Researcher: The target is a nuclear transport factor 2 family protein from Rheinheimera: MISLNPTIASYWHAFNRHDTEALLSCFDPEAVLLYQNQIWVGCADIQRWQHQHQQQLQLVGAAEQAGQTLVQAKAGQQVWCYMFALQDGKISRLIVEPGVAA

The starting binder is a nanobody: QVQLVESGGGLVQAGGSLRLSCAASGFNFRIAAMAWYRQAPGKEREWVAAISAGGDNTRYADSVKGRFTISRDNAKNTVYLQMNSLKPEDTAVYYCNVLELTPGYLMRDYWGQGTQVTVSA

Here is the predicted structure of the unmutated complex.
């Protein structure tokens, strides 16, 4: 069973529906998103990032470590690793990397 | 262990310049994105600038765009922040931070003691 912080759960719901407004509401206004060595900061950047990365992801697993949430998700055979850090109930940092089966 | 040591702060007059350095150790610096944050008295810590591992992607907070430049020297495991046209509102303790890419490693925020920048009117 995957039990997620409500903000992170809302992120996944918004991401998979391609609901830009709901997605951006999950982020701190100056949140930092690192996507495969690309740096996106703040709502305008993250909106542009979402428009370039519209895919459906199935949650595979999640873990809590040191106050951060690690989520693995799949699109077909491609595994992605998402690492969420929250501050005051908003995503303050998010790192997204392609994963390996492990 | 990850260690980050900021230096280069000081007292400067408005309009002046400072260059901050952050010496990094304890991780593979070449594959990590780096960022600068600052915290003014009585305020929350805020993001200032970020740079990709290769140095080819940089981003800045709107308040510092055109005045600050982030850079890195991977041979020296050092990230820099060149601060020009300084304003009194830039007064803060400046911290560097690692944006580590491995999933398990990101779980920890690594901060140094910071370096004080004071800009007098």
């Amino acid at each position: 069973m995957i039990s997620l912080n409500p903000t992170i759960a809302s992120y996944w719901h918004a991401f998979n529906r391609h609901d830009t407004e709901a997605l951006l509401s999950c982020f701190d206004p100056e949140a930092v998103l690192l996507y495969q060595n690309q740096i996106w900061v703040g709502c305008a950047d993250i909106q542009r990032w979402q428009h370039q990365h519209q895919q459906q992801l199935q949650l595979v697993g999640a873990a809590e470590q040191a106050g951060q949430t690690l989520v693995q998700a799949k699109a077909g055979q491609q595994v992605w690793c998402y690492m969420f850090a929250l501050q005051d109930g908003k995503i303050s940092r998010l790192i997204v990397e392609p994963g390996v089966a492990a | 262990q990850v260690q980050l040591v900021e230096s280069g702060g000081g007292l400067v007059q408005a309009g002046g310049s400072l260059r901050l350095s952050c010496a990094a150790s304890g991780f593979n610096f070449r594959i990590a994105a780096m960022a600068w944050y600052r915290q003014a008295p009585g305020k929350e810590r805020e993001w200032v600038a970020a740079i990709s591992a290769g140095g080819d992607n940089t981003r800045y907070a709107d308040s510092v765009k055109g005045r600050f430049t982030i850079s890195r020297d991977n041979a020296k495991n050092t990230v820099y922040l060149q601060m020009n046209s300084l304003k009194p509102e830039d007064t803060a303790v400046y911290y560097c931070n690692v944006l580590e890419l491995t999933p398990g490693y990101l779980m920890r925020d690594y901060w140094g003691q910071g370096t004080q920048v004071t800009v007098s009117a």

Where do they meet?

Modeller: The site is mostly strands, where the target's hydrophobic V32, L34, I39, V41, M83 and I95 lie among polar residues such as Q68 and R93. The binder uses mainly CDR2 and CDR3. Numbering is sequential along each chain, not an antibody scheme. All structures are computed, and every outcome comes from comparing predicted interfaces, not from measurement.

Researcher: I'm worried that changing the binder's G to Q at position 54 and P to F at 103 might wreck binding. Should I be?

Modeller: Yes, binding is predicted to worsen. Neither original residue holds the target steadily, and the variant cannot be placed reliably, so contacts don't explain it. Glycine and proline may help shape CDR2 and CDR3. The starting design stays.

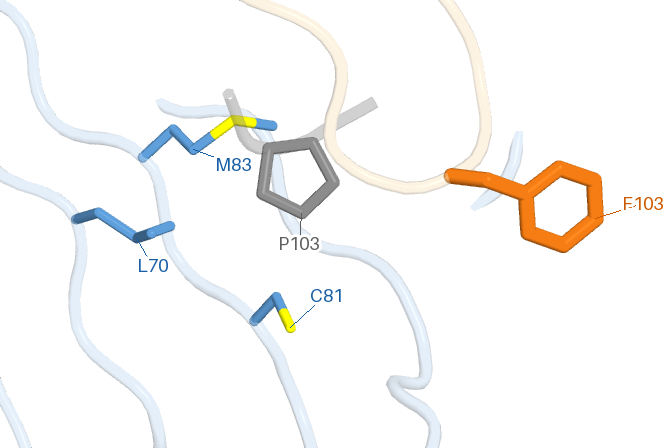
P to F at 103 on the earlier pose, near target L70, C81 and M83, with the old side chain gray, the new orange and target residues blue. In every panel, a dashed line is a polar contact in that particular model; the description keeps to bonds found in a majority of the models.

Researcher: Does the variant with S to N at position 52 and L to I at 99 outperform the starting design?

Modeller: Yes, by a wide predicted margin, and both substitutions carry forward. In CDR2, S52 only grazes the target, whereas the longer asparagine hydrogen-bonds to the backbone of target N37 and rests against I39. Binder N57 also gains a hydrogen bond to the I39 backbone. In CDR3, leucine touches target V32, L34 and R93, while isoleucine here keeps only V32. The new bonds plausibly help, but neither substitution is tested alone.

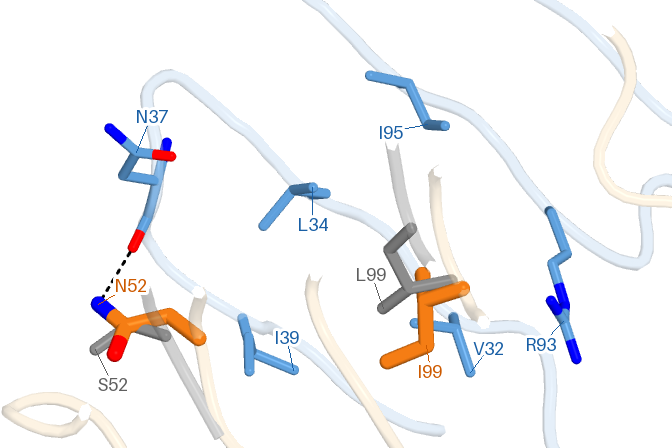
L to I at 99 and S to N at 52, with target V32, L34, N37 and I39.

Researcher: Does M to I at position 107 weaken or strengthen binding?

Modeller: It greatly strengthens predicted binding, giving a new best design so far. Methionine at this CDR3 position lies against target I95. Isoleucine adds M83 and R93, and its backbone hydrogen-bonds to target Q68. A compact, branched side chain seems to fit between the hydrophobic residues and the arginine's nonpolar stem.

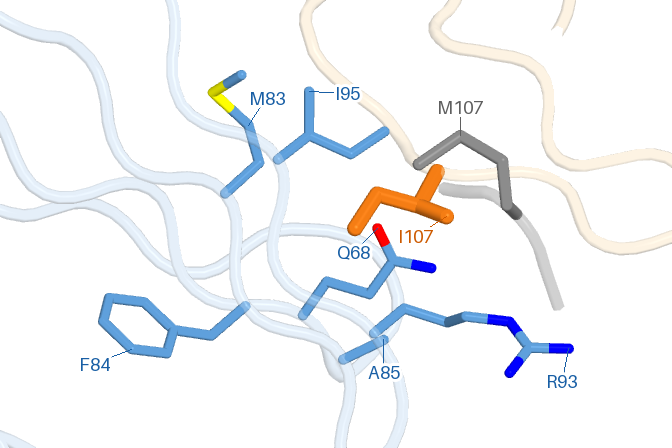
M to I at 107, with target Q68, M83, R93 and I95.

Researcher: Should I worry about N to L at position 52 with I to Y at 107?

Modeller: Yes, predicted binding is far worse, with no dependable pose. Leucine cannot make asparagine's hydrogen bond to target N37, and tyrosine may be too bulky for isoleucine's place. Either could be responsible.

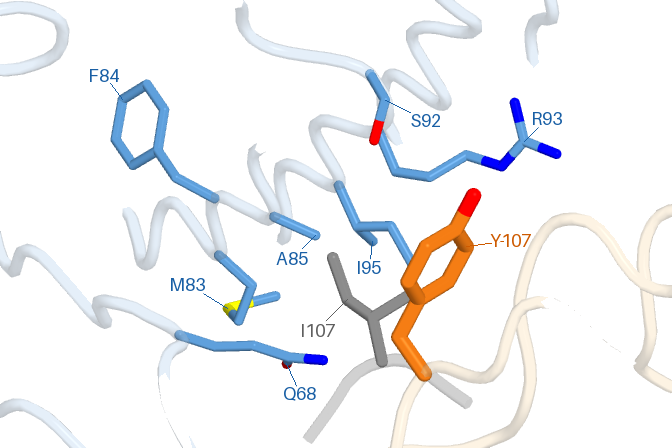
I to Y at 107 on the earlier pose, with target Q68, M83, R93 and I95.

Researcher: Does I to D at position 99 outperform the best design so far?

Modeller: No, it is predicted to underperform badly. In the best design so far, I99 sits against target V32, L34 and R93. The variant's placement is uncertain, but burying a charge beside valine and leucine probably costs more than the nearby arginine can repay.

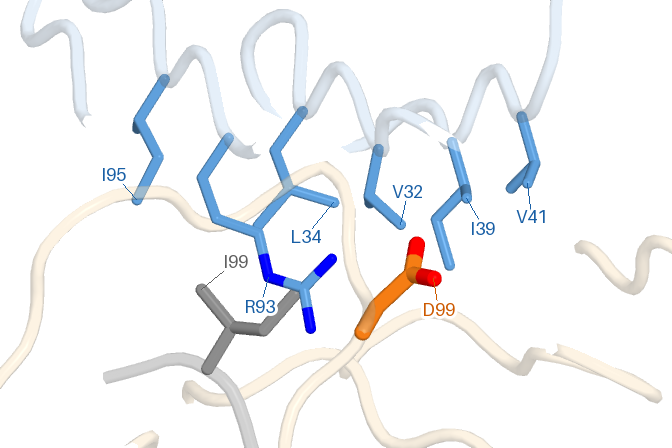
I to D at 99 on the earlier pose, with target V32, L34 and R93.

Researcher: Do I to E at position 51 and R to Q at 59 weaken or strengthen binding?

Modeller: Neither; predicted binding is steady, so they aren't kept. In CDR2, position 51 only brushes target I39 either way. Binder R59 touches I39 and forms a salt bridge with target D45, but lies near the target's positive R48. Glutamine gives up both attraction and repulsion, keeps touching I39 and hydrogen-bonds to its backbone, perhaps an even trade.

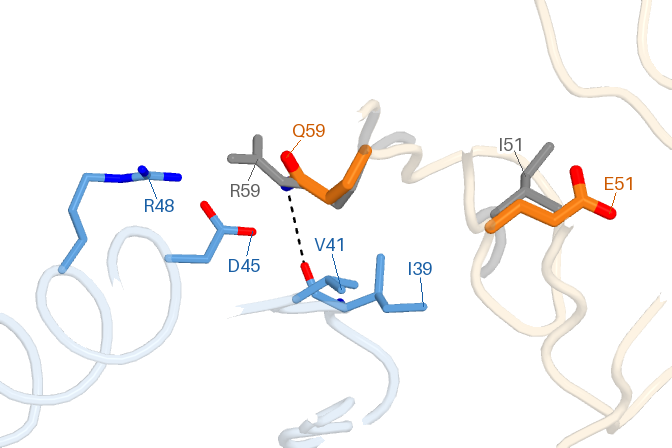
R to Q at 59 and I to E at 51, with target I39, D45 and R48.

Researcher: Could R to N at position 59 with L to T at 101 wreck binding?

Modeller: Yes, it is expected to worsen sharply. Asparagine hydrogen-bonds to target D45 and the I39 backbone, but loses arginine's salt bridge and packing. In CDR3, L101 covers target M83 and I95, while the smaller, polar threonine makes no lasting contact. Lost hydrophobic contact at either position may be the cost.

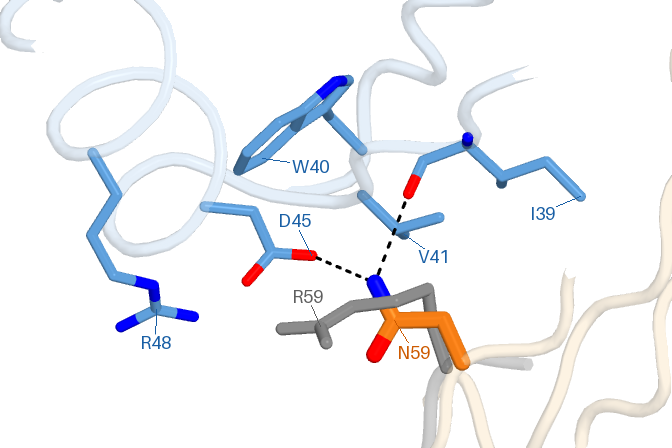
R to N at 59, with target I39, D45 and R48.

Researcher: Does L to K at position 101 with D to P at 109 beat the best design so far?

Modeller: No, it falls far behind in the predictions. Lysine leaves target M83 but touches L34 and I95, hydrogen-bonds to N37 and pairs with E97. Proline removes the salt bridge from binder D109 to target R93, and binder Y37 loses its hydrogen bond to that arginine. The new contacts apparently cannot cover these losses.

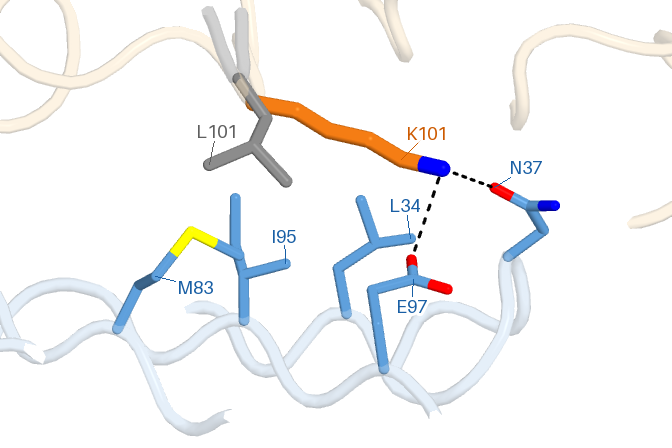
L to K at 101, with target L34, N37, M83, I95 and E97.

Researcher: Does G to F at position 104 weaken or strengthen binding?

Modeller: Neither; modelled binding is about the same, and glycine stays. Both residues merely skim target Q65, so the added ring seems to find nothing to bury itself against.

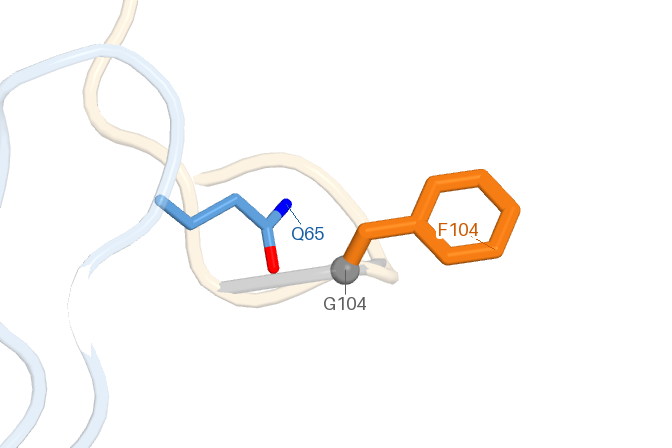
G to F at 104, with target Q65.

Researcher: I'm worried about G to L at position 104 with I to P at 107. Should I be?

Modeller: Yes, predicted binding drops steeply, and no reliable pose emerges. Since 104 tolerates phenylalanine, suspicion falls on proline, which restricts the backbone and lacks an amide hydrogen. It could disrupt the bond to target Q68, though this pair can't prove that.

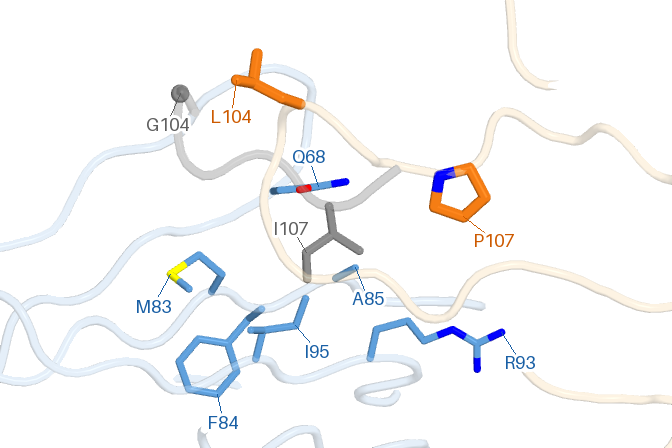
I to P at 107 and G to L at 104 on the earlier pose, with target Q68, M83 and R93.

Researcher: Does I to Q at position 107 outperform the best design so far?

Modeller: No, it is predicted to do far worse. Isoleucine's contacts with target Q68, M83, R93 and I95 give way to a faint touch on A66, and the binder shifts. A polar amide seems poorly suited to this hydrophobic patch.

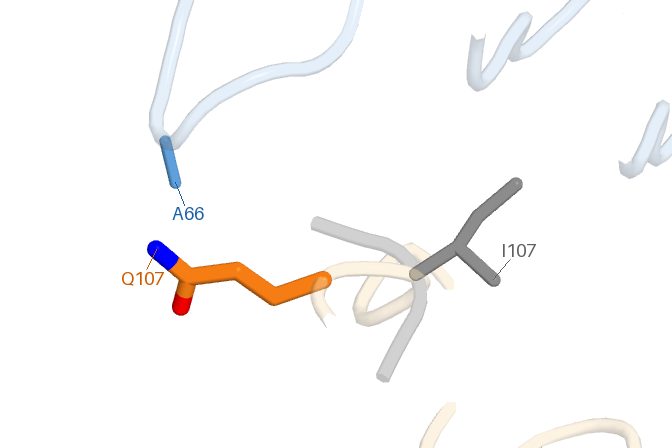
I to Q at 107 near target A66, with the old binder laid onto the new pose.

Researcher: Does I to W at position 107 weaken or strengthen binding?

Modeller: It greatly weakens predicted binding. Tryptophan keeps the backbone bond to target Q68 and lies against Q68, A85 and R93, but leaves M83 and I95. Binder Y105 loses M83 too. Shape appears to matter here as well as hydrophobicity.

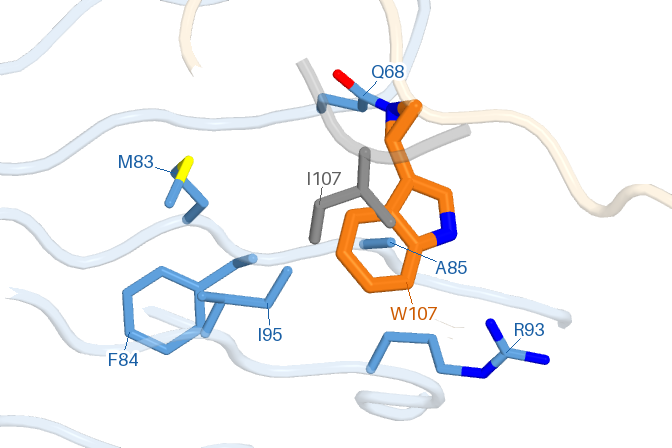
I to W at 107, with target Q68, M83, A85, R93 and I95.

Researcher: Is L to I at position 106 cause for worry?

Modeller: No, it seems to leave predicted binding alone. Both side chains touch target Q65. Isoleucine adds A66, and the backbones of binder G104 and Y105 gain hydrogen bonds to Q65. The extra contacts bring no clear benefit, so leucine stays.

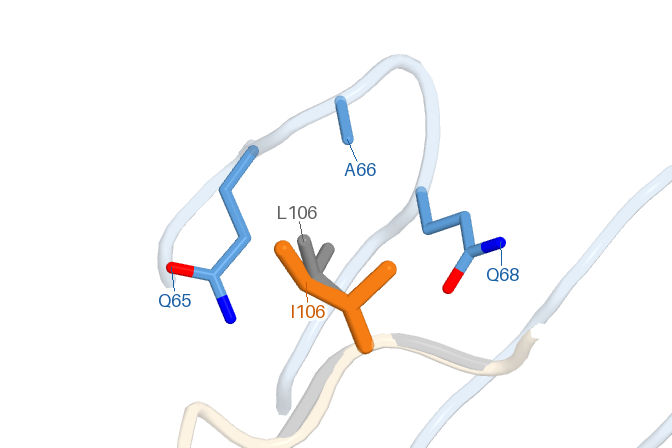
L to I at 106, with target Q65, A66 and Q68.

Researcher: Does A to G at position 50 with N to Q at 52 outperform the best design so far?

Modeller: No, it is predicted to underperform. Glycine loses most of alanine's contact with target I39. Glutamine rests on target Q38, giving up the N37 bond and I39 contact, while binder N57 and N97 lose their hydrogen bonds. The amide may now reach too far, though the two effects aren't separated.

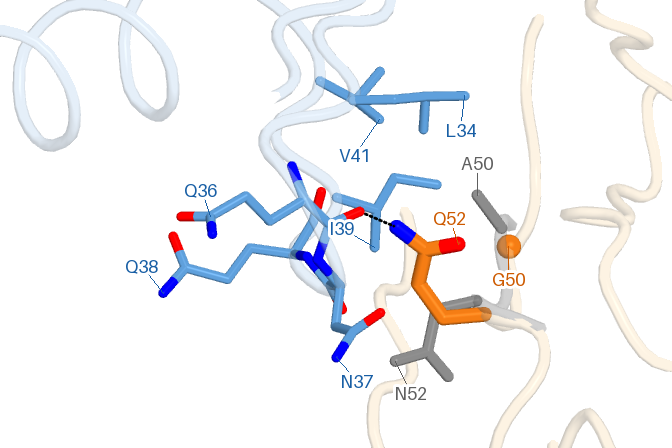
N to Q at 52 and A to G at 50, with target N37, Q38 and I39.

Researcher: Do N to R at position 52 and I to F at 99 weaken or strengthen binding?

Modeller: They weaken it severely in the predictions. Arginine still touches target I39, but the hydrogen bonds from binder positions 52 and 57 vanish. Phenylalanine keeps isoleucine's partners and adds target I95. That packing may fail to offset the lost bonds, or the ring may itself crowd the interface.

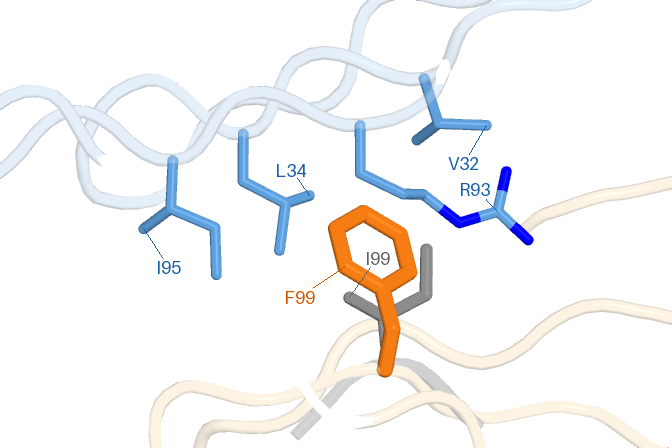
I to F at 99, with target V32, L34, R93 and I95.

Researcher: Might N to G at position 97 with L to G at 106 wreck binding?

Modeller: Yes, modelled binding is much worse. Asparagine's hydrogen bond to target R93 and leucine's contact with target Q65 both disappear. The glycines may also make CDR3 too flexible.

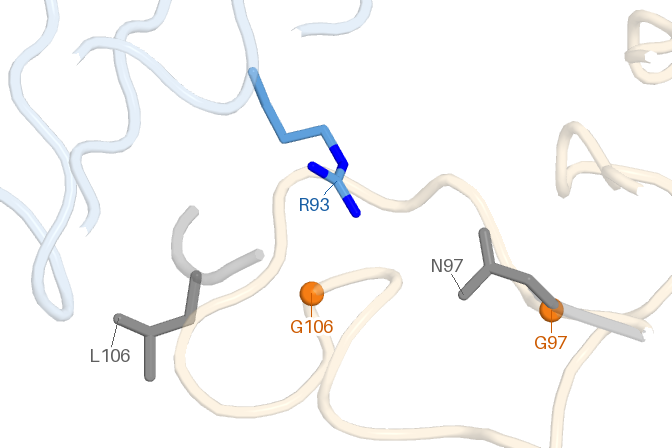
L to G at 106 and N to G at 97, with target R93 and the old binder laid onto the new pose.

Researcher: Does L to D at position 106 improve on the best design so far?

Modeller: No, predicted binding is far poorer. Aspartate leaves target Q65 and only grazes A66 and Q68. The pose moves, with binder I99 losing target L34 and binder Y105 losing target M83. As isoleucine is tolerated, a hydrophobic side chain here may help seat the loop.

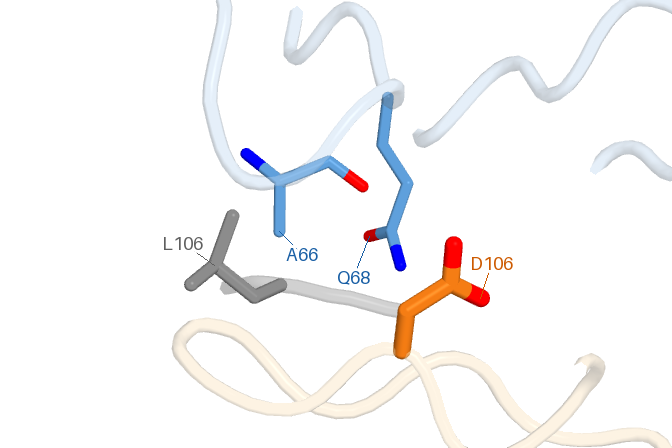
L to D at 106, with target A66 and Q68 and the old binder laid onto the new pose.

Researcher: Do M to A at position 34 and N to Q at 57 weaken or strengthen binding?

Modeller: They strengthen predicted binding, and both are kept. Binder position 34, in CDR1, has no stable target contact either way, and glutamine preserves asparagine's bond to the target's I39 backbone. Binder R59 gains target V41, while binder A50 and I99 lose target I39 and L34 respectively. These contacts don't clearly explain the gain.

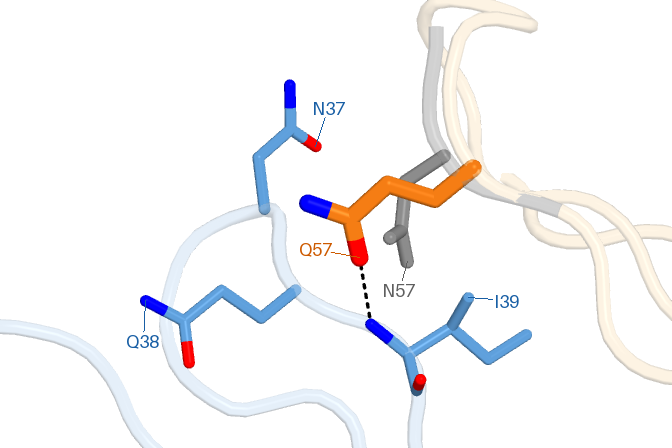
N to Q at 57, with target N37, Q38 and I39.

Researcher: Which design is best overall?

Modeller: The one carrying A34, N52, Q57, I99 and I107, which has a confidently modelled interface and is predicted to bind far better than the start: QVQLVESGGGLVQAGGSLRLSCAASGFNFRIAAAAWYRQAPGKEREWVAAINAGGDQTRYADSVKGRFTISRDNAKNTVYLQMNSLKPEDTAVYYCNVIELTPGYLIRDYWGQGTQVTVSA

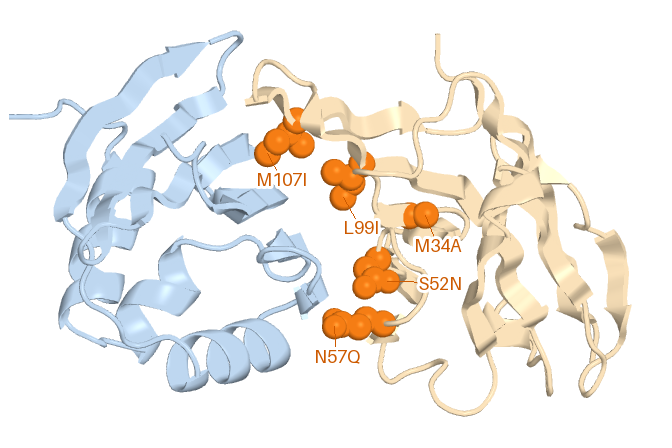
The final complex, with the target pale blue, the binder pale orange and side chains that differ from the start as orange spheres.

Researcher: What does this target want from a binder?

Modeller: In CDR2, the predictions favor amides that reach the target's backbone: N52 to target N37, and Q57 to target I39. Position 59 seems to suit a side chain long enough to lie against I39, such as arginine or glutamine.

In CDR3, they favor medium-sized aliphatic residues: I99 on target V32, L101 and I107 on target M83 and I95, and leucine or isoleucine at 106. Binder N97, D109 and framework Y37 supply polar partners for target R93, while framework W47 covers target E30 and V41.

They argue against aspartate at 99 or 106, and glutamine or tryptophan at 107. Replacing N52, putting proline or tyrosine at 107, or stripping R93 of its partners also looks unfavorable, though that evidence comes only from paired substitutions.